# Mutating a nanobody against Alba

The target was the DNA/RNA-binding protein Alba, from the TACK group.

Target sequence: MSENTVIVGQKPTMNYVLACLTLFHQGFNDVVIKARGKAISKAVDVANIVQKKFIPTVKVKSLELGSERLVTEKGNVVNLSTITITLTKR

Starting nanobody, numbered sequentially along its chain: EVQLVESGGGLVQAGGSLRLSCVASGIPVSKIYAAWYRQPPGNERDWVATIIREITFYADSVKGRFTVSRDNAKNTLYLQMNSLEPEDTATYYCWDVERDIWGQGTLVTVSS

Here is the predicted structure of the unmutated complex.
């Protein structure tokens, strides 16, 4: 797992925003935001809040859409949408 | 009701220093996610700096010259501006980012 990656889950949106800001403060030029399924909307919210409210010079470097095959605890196969958002200071 | 009031602007020679104050009322300044913006004459507001808890960020044009800080006892945010250049001439605003509340601004003029 990359040190510059924030995986968005069930916590409040601001937890992930602060994680992104902390990584930029630590000196990473790029911060990667990943999410699956229902968490995708929150990941987009996180990226928007970082860029539009806290560090306006940050840009979306890339946005990658995908799908991930998961096997549930019951053995069922599901496909989840995924997003990878890369934010950059430069 | 949250209010922000800037002060400390004025006329200063290039190379000089100035400290701006942003006094908060209605909320402890320690709970504000704050930013400093500036509006040069005839131009749009430009981001200067952000302070969140203990974390600070600076625009490239001011990095190394400007410092944000907080005095919780005075409920005040500061912008210390050193090595001022004529290009720093602007009205400076503090902004409560979460509540979208701006101060009224304080004018800084840097002369050659």
């Amino acid at each position: 797992m990359s040190e510059n990656t924030v995986i968005v889950g069930q916590k409040p949106t601001m937890n992930y925003v602060l994680a992104c800001l902390t990584l930029f403060h630590q000196g990473f030029n790029d911060v990667v935001i990943k999410a699956r399924g229902k968490a995708i909307s929150k990941a987009v919210d996180v990226a928007n809040i970082v860029q539009k409210k806290f560090i306006p010079t940050v840009k979306v470097k890339s946005l990658e859409l995908g799908s991930e095959r998961l096997v549930t605890e019951k053995g069922n196969v599901v496909n989840l949408s995924t997003i990878t958002i890369t934010l950059t200071k430069r | 009701e949250v209010q922000l009031v800037e002060s400390g602007g004025g006329l200063v020679q290039a190379g000089g220093s100035l400290r701006l104050s942003c006094v908060a009322s209605g909320i402890p300044v320690s709970k504000i996610y704050a930013a400093w913006y500036r509006q040069p004459p005839g131009n749009e507001r430009d981001w200067v700096a952000t302070i969140i808890r203990e974390i600070t960020f600076y625009a490239d044009s001011v990095k190394g010259r400007f410092t944000v800080s907080r005095d919780n006892a005075k409920n005040t945010l500061y912008l210390q501006m050193n090595s001022l250049e004529p290009e720093d001439t602007a009205t400076y605003y503090c902004w409560d980012v979460e509540r979208d509340i701006w101060g009224q601004g304080t004018l800084v003029t840097v002369s050659s």

All structures and outcomes described here were predicted by computer, and none was checked by experiment.

## Round 1

Two mutations were made in the binder's CDR2, Ile52 to Leu and Phe57 to Met. Ile52 had rested against the target's Leu18, Leu21 and Phe54, and Phe57 against its Leu21, Phe24, His25 and Ile55.

The variant scored below the starting design, which remained the parent sequence. It could not be placed reliably on the target. Both replacements were hydrophobic, so altered shape was a plausible cause, although their effects could not be separated.

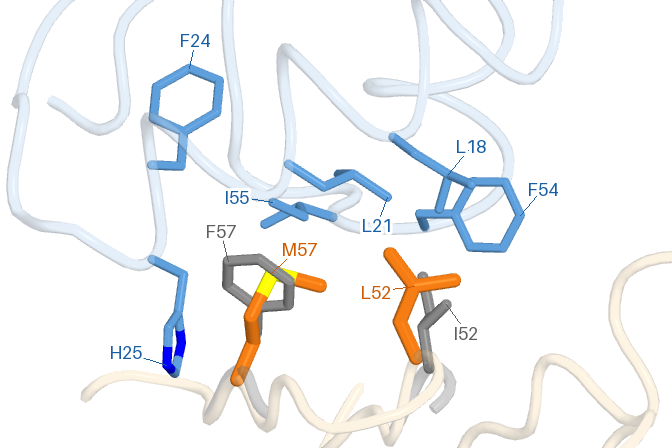
Ile52 to Leu and Phe57 to Met, overlaid on the earlier pose, with old side chains in gray, new ones in orange, and target Leu18, Leu21, Phe24, His25, Phe54 and Ile55 in blue. The close-ups each come from a single predicted structure, whose polar contacts are dashed; some don't hold up in repeat predictions, and the text doesn't count them.

## Round 2

This round paired Ile55 to Thr in the binder's CDR2 with Val97 to Lys in CDR3. The isoleucine had contacted target Thr22 and His25, and the valine target Lys53 and Phe54.

The pair scored below the parent sequence and was dropped. No dependable binding pose emerged. Threonine may have offered too little nonpolar surface, or the new lysine may have been repelled by target Lys53.

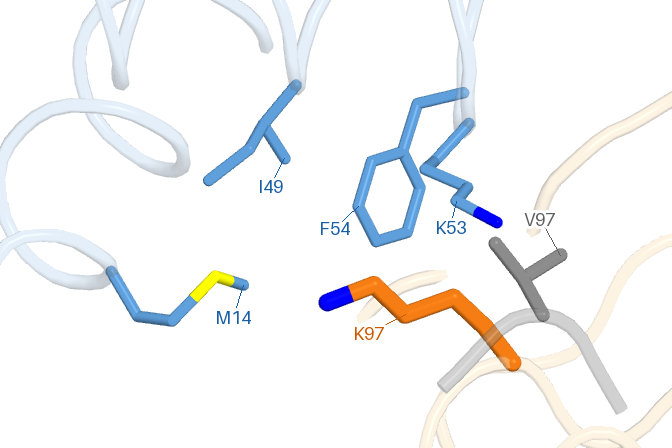
Val97 to Lys, with target Met14, Ile49, Lys53 and Phe54.

## Round 3

The binder received Thr56 to His in CDR2 and Trp95 to Lys in CDR3. Thr56 had only grazed target His25, and Trp95 had only grazed target Lys53.

Scoring above the parent sequence, this variant took its place, and both mutations were carried forward. His56 still just brushed target His25, while Lys95 made no lasting contact with the target. These contacts did not explain the gain or show which mutation produced it.

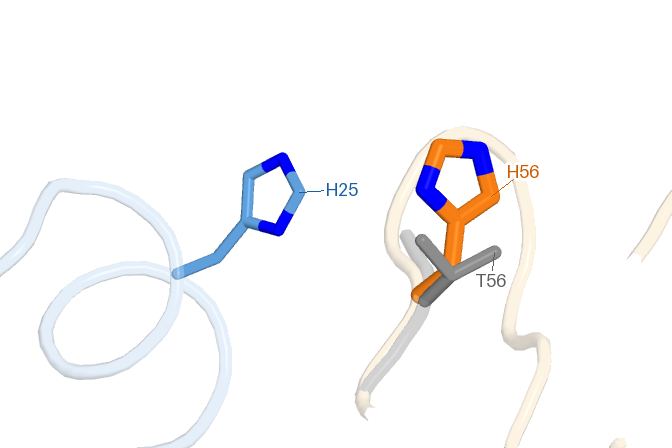
Thr56 to His, with target His25.

## Round 4

Glu98 to Ser changed a CDR3 residue that had lightly touched target Met14.

The result was roughly level with the parent sequence, so Glu98 stayed. Serine had no consistent partner on the target, and the glutamate had probably contributed little at this edge of the interface.

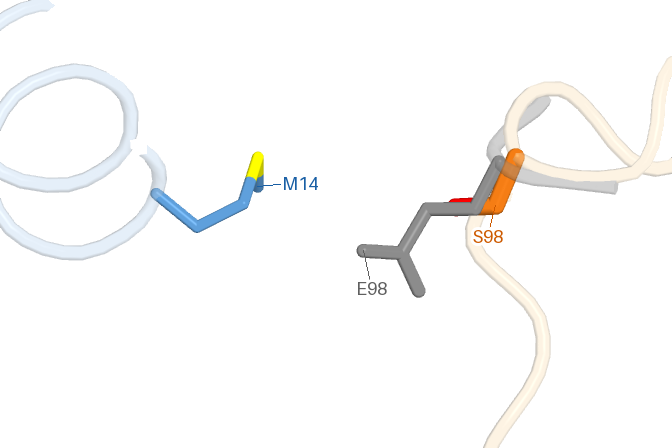
Glu98 to Ser, with target Met14.

## Round 5

Arg53 to Ser and Phe57 to Trp were combined in CDR2. Arg53 had skimmed target Leu18, whereas Phe57 had sat among target Leu21, Phe24, His25 and Ile55.

This design scored far below the parent sequence and was discarded. Its position on the target was uncertain. The larger tryptophan ring may have crowded the site, but loss of the arginine could also have mattered.

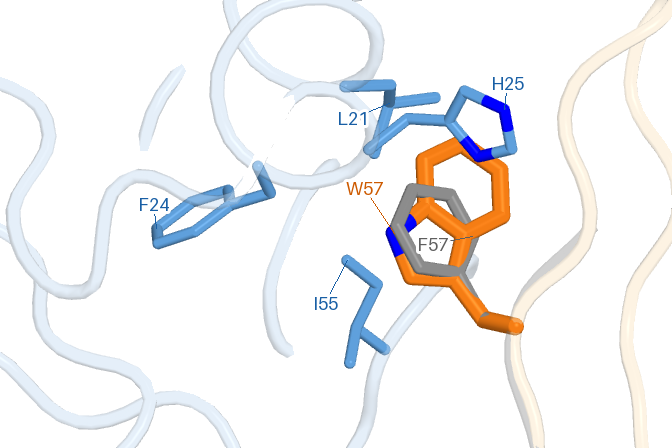
Phe57 to Trp, overlaid on the earlier pose, with target Leu21, Phe24, His25 and Ile55.

## Round 6

The single mutation was Ile55 to Leu in the binder's CDR2, where isoleucine had lain against Thr22 and His25 on a target helix.

Leucine scored above isoleucine and became part of the parent sequence. It kept the contact with target His25 and reached Leu21 in place of Thr22, while binder Ile52 regained the contact with target Leu18 seen in the starting design. Leucine branches one carbon farther from the backbone, which probably let the same nonpolar bulk fit the helix better.

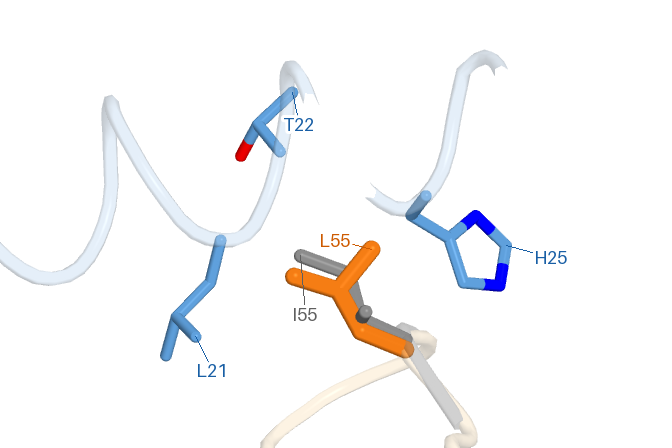
Binder Ile55 to Leu, with target Leu21, Thr22 and His25.

## Round 7

Val97 to Tyr put a large aromatic residue in CDR3, where valine had leaned on target Lys53 and Phe54.

The mutant scored below the parent sequence and was not kept. Tyrosine retained both contacts and added a hydrogen bond to the backbone of target Lys53, so the contacts alone did not account for the decline. Accommodating the ring may have cost more than the bond returned.

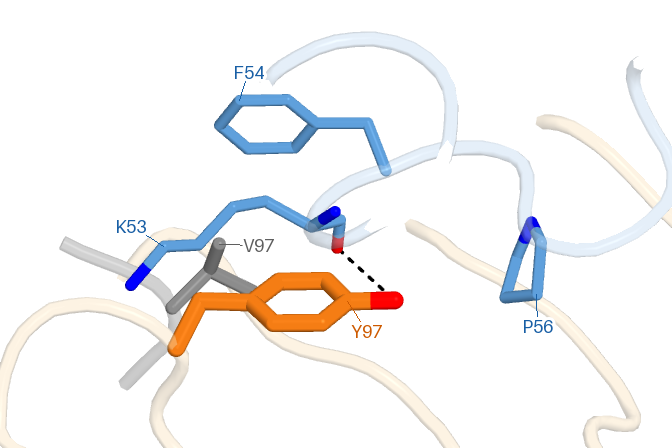
Val97 to Tyr, with target Lys53, Phe54 and Pro56.

## Round 8

Leu55 to Tyr replaced the CDR2 side chain that met target Leu21 and His25.

The variant scored far below the parent sequence, and leucine was retained. No trustworthy pose was found. A rigid ring with a polar tip may have been a poor match for the space leucine had filled.

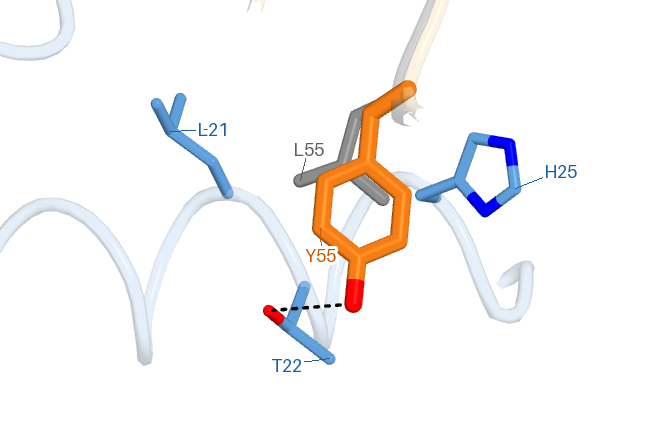
Leu55 to Tyr, with target Leu21, Thr22 and His25.

## Round 9

Leu55 to Asn in CDR2 came with Glu98 to Phe in CDR3. Leu55 had pressed against target Leu21 and His25, and Glu98, in this parent sequence, had faint contact with target Lys53.

Together they scored far below the parent sequence and were set aside. The arrangement of the complex was unresolved. Polar asparagine probably substituted poorly for leucine beside target Leu21, though the added phenylalanine could not be ruled out as a cause.

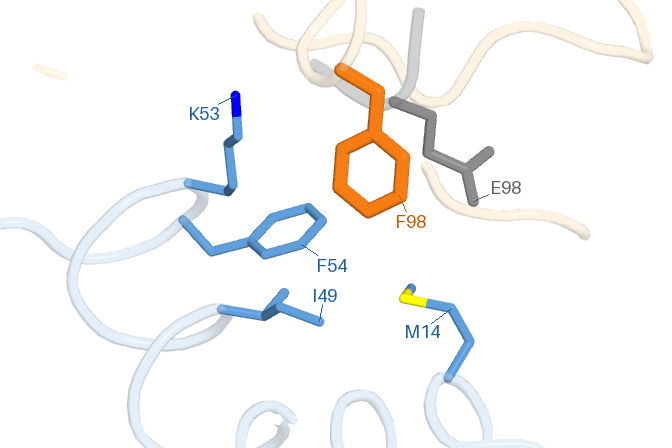
Glu98 to Phe, with target Met14, Ile49, Lys53 and Phe54.

## Round 10

Leu55 to Ala trimmed the CDR2 side chain touching target Leu21 and His25 to a methyl group.

Alanine scored far below leucine, leaving the parent sequence unchanged. The binder had no well-defined placement. Being nonpolar was apparently insufficient here, since the side chain probably also needed the length to reach the helix.

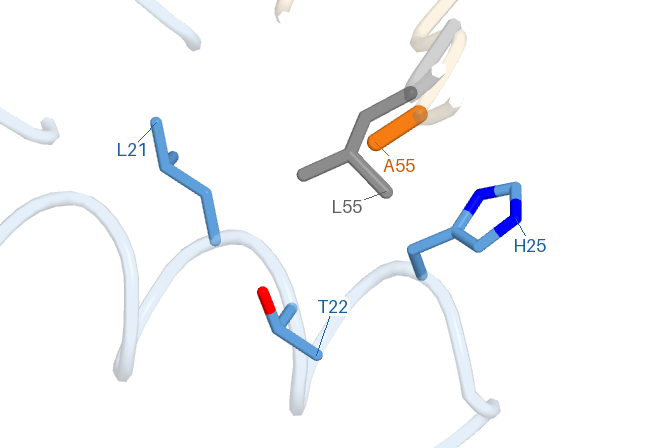
Leu55 to Ala, with target Leu21, Thr22 and His25.

## Round 11

The mutations were Tyr33 to Gln in CDR1 and Phe57 to Leu in CDR2. Tyr33 had contacted target Met14 and Phe54, and Phe57 the patch formed by target Leu21, Phe24, His25 and Ile55.

The double mutant scored far below the parent sequence and went no further. It yielded no credible pose. Removing aromatic rings from these largely hydrophobic surfaces probably left them poorly covered, but the share due to each mutation was unknown.

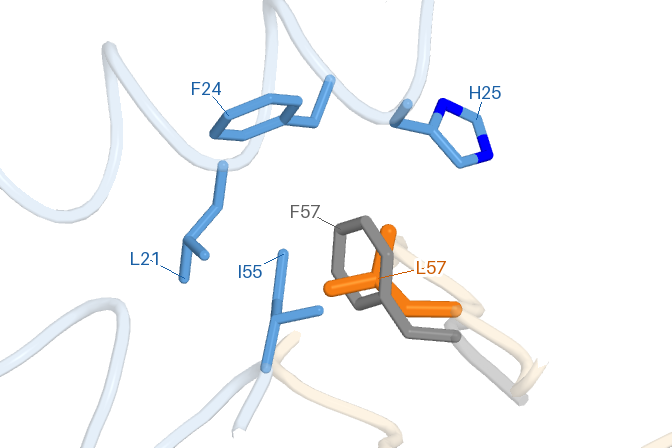
Phe57 to Leu, with target Leu21, Phe24, His25 and Ile55.

## Round 12

Leu55 to Phe introduced a nonpolar ring at the CDR2 position facing target Leu21 and His25.

It scored below the parent sequence and was rejected. Phenylalanine touched target Thr22 and His25 but no longer Leu21, and binder His56 lost a backbone hydrogen bond to target His25 that the parent sequence had by then acquired. The ring seemed to sit differently from leucine and disturb its neighbor.

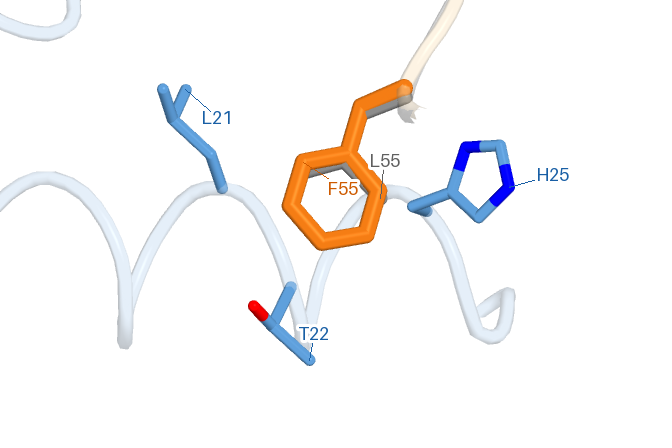
Leu55 to Phe, with target Leu21, Thr22 and His25.

## Round 13

Here Leu55 to Phe in CDR2 was joined by Val97 to Thr in CDR3. The leucine had contacted target Leu21 and His25, and the valine target Lys53 and Phe54.

The combination scored below the parent sequence, and neither mutation was kept. Phe55 again lay against target Thr22 and His25, and the backbone hydrogen bond between binder His56 and target His25 again disappeared. Thr97 only skimmed valine's partners, perhaps because a hydroxyl had replaced a methyl group. Since Leu55 to Phe had lost ground alone, any added cost from threonine was unclear.

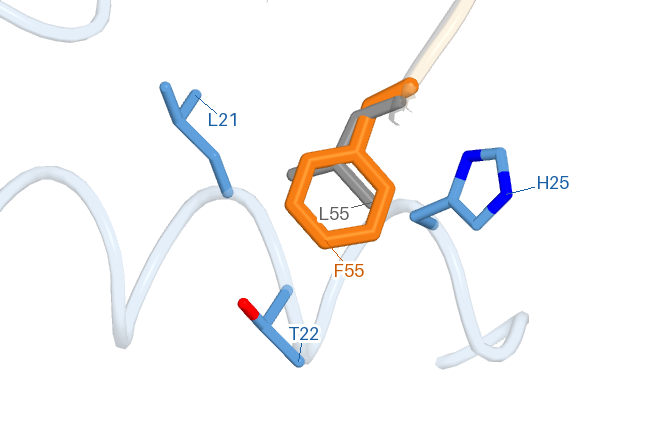
Leu55 to Phe in the double mutant, with target Leu21, Thr22 and His25.

## Round 14

Phe57 to Met was made on its own, removing the CDR2 ring that had nestled against target Leu21, Phe24, His25 and Ile55.

The design scored far below the parent sequence, so Phe57 remained. No reliable pose was obtained. This time the loss could be assigned to position 57, where a flexible chain probably could not reproduce the broad, flat face of phenylalanine.

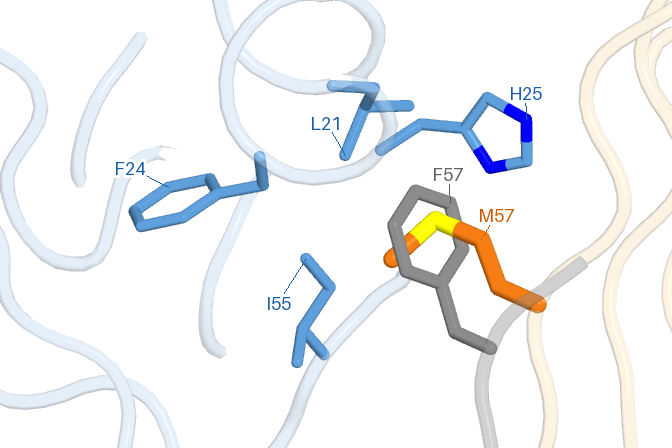
Phe57 to Met, with target Leu21, Phe24, His25 and Ile55.

## Round 15

Leu55 to Tyr in CDR2 was paired with Val97 to Leu in CDR3. Leu55 had met target Leu21 and His25, while Val97 had met target Lys53 and Phe54.

Scoring far below the parent sequence, the pair was dropped. Tyr55 touched target Thr22 and His25 and formed a hydrogen bond to Thr22. Leu97 contacted target Phe54 and made a backbone hydrogen bond to Lys53. However, binder Thr50 lost its packing against target Phe54, and binder Ile52 lost target Leu18 and Leu21. The larger side chains may have shifted the binder, giving up packing that the new bonds could not repay.

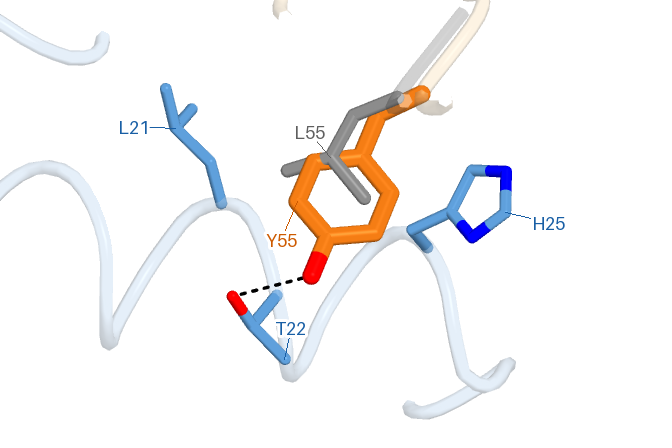
Leu55 to Tyr, with target Leu21, Thr22 and His25.

## Round 16

Glu98 to Ser was applied to the current parent sequence, in which this CDR3 glutamate just reached target Lys53.

The two designs scored about the same, and the mutation was not adopted. As in round 4, serine made no persistent target contact, which suggested that the negative charge mattered little even near a lysine.

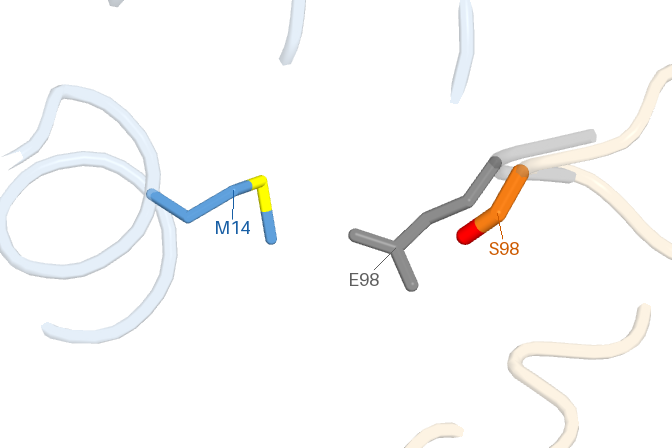
Glu98 to Ser, with target Met14.

## Round 17

Leu55 to Thr placed a shorter, more polar residue at the CDR2 contact with target Leu21 and His25.

The mutant scored far below the parent sequence and was discarded. How it would sit on the target remained uncertain. Threonine probably lacked the reach and nonpolar surface needed here, so it may also have contributed to the decline in round 2.

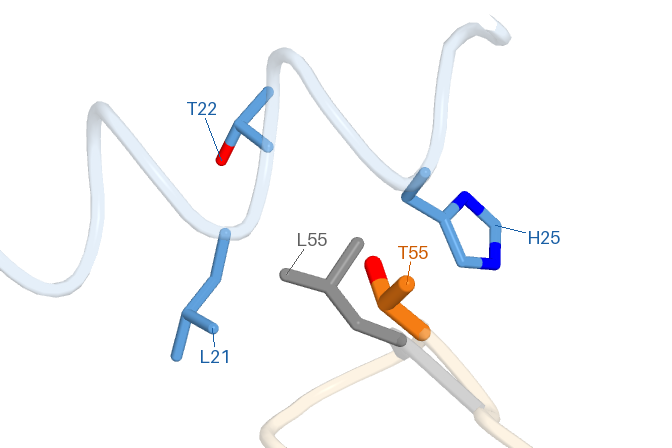
Leu55 to Thr, overlaid on the earlier pose, with target Leu21, Thr22 and His25.

## Round 18

Ile52 to Val removed one carbon from the CDR2 side chain lying against target Leu18, Leu21 and Phe54.

This variant scored above the parent sequence and replaced it. Valine kept target Leu21 and Phe54 but gave up Leu18, so it offered no new contact to explain the gain. Perhaps it eased crowding while preserving isoleucine's branching next to the backbone, which the leucine of round 1 had lacked.

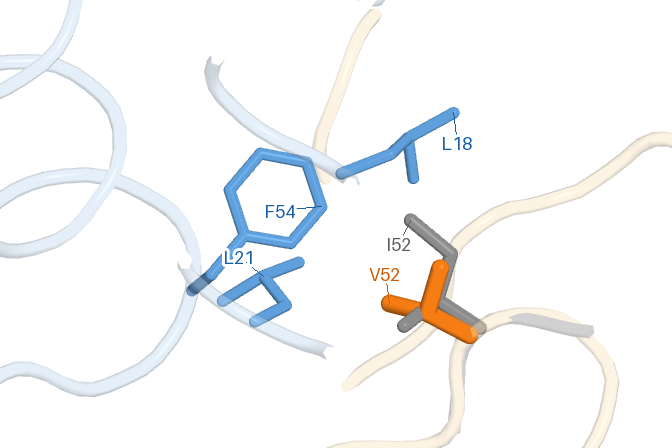
Ile52 to Val, with target Leu18, Leu21 and Phe54.

## Round 19

With Val52 in place, Leu55 to Phe was made in CDR2, where leucine still contacted target Leu21 and His25.

The variant scored far below the parent sequence, and Leu55 stayed. The ring once more met target Thr22 and His25 and missed Leu21. A smaller residue at binder position 52 apparently did nothing to accommodate it.

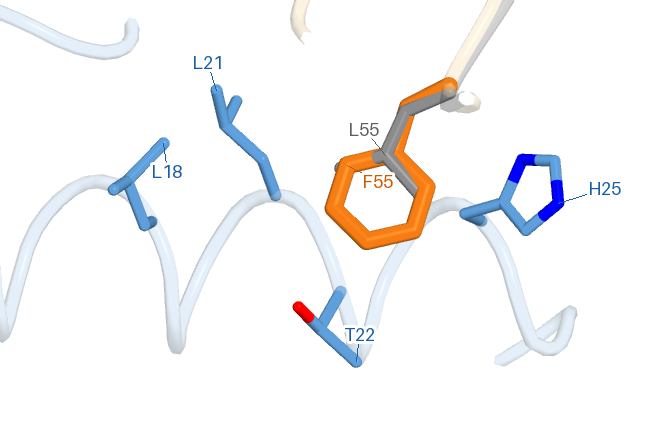
Leu55 to Phe, with target Leu18, Leu21, Thr22 and His25.

## The final design and what the target favored

The best design came from round 18 and carried Ile52 to Val, Ile55 to Leu, Thr56 to His and Trp95 to Lys. It scored far above the starting design, and its interface was predicted with moderate confidence.

Final sequence: EVQLVESGGGLVQAGGSLRLSCVASGIPVSKIYAAWYRQPPGNERDWVATIVRELHFYADSVKGRFTVSRDNAKNTLYLQMNSLEPEDTATYYCKDVERDIWGQGTLVTVSS

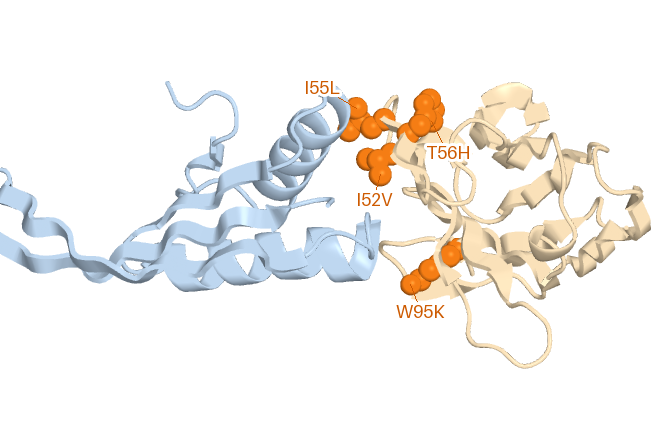
The whole final complex, with the target in pale blue, the binder in pale orange and side chains that differ from the start as orange spheres.

The predictions favored closely fitted hydrophobic side chains around target Leu21 and Phe54. Binder Tyr33, Thr50, Val52 and Val97 surrounded Phe54, with Thr50 hydrogen-bonded to its backbone, while framework Trp47 covered the target loop at Ile55, Pro56 and Thr57. Trp47 and Thr50 were never mutated, and Tyr33 never alone, so the case for them rested mainly on modelled contacts.

Along the target helix bearing Leu21 and His25, the preferred binder residues were phenylalanine at 57, a small branched valine at 52 and a medium-sized, nonpolar leucine at 55. Binder His56 added a backbone hydrogen bond to target His25, although its benefit was never separated from that of Lys95. In CDR3, compact valine suited position 97, and position 98 accepted glutamate and serine about equally.

The predictions disfavored small, polar or aromatic residues at binder position 55, methionine in place of the ring at 57, and bulky tyrosine at 97. Where a larger side chain offered an extra hydrogen bond, they still favored the existing nonpolar fit.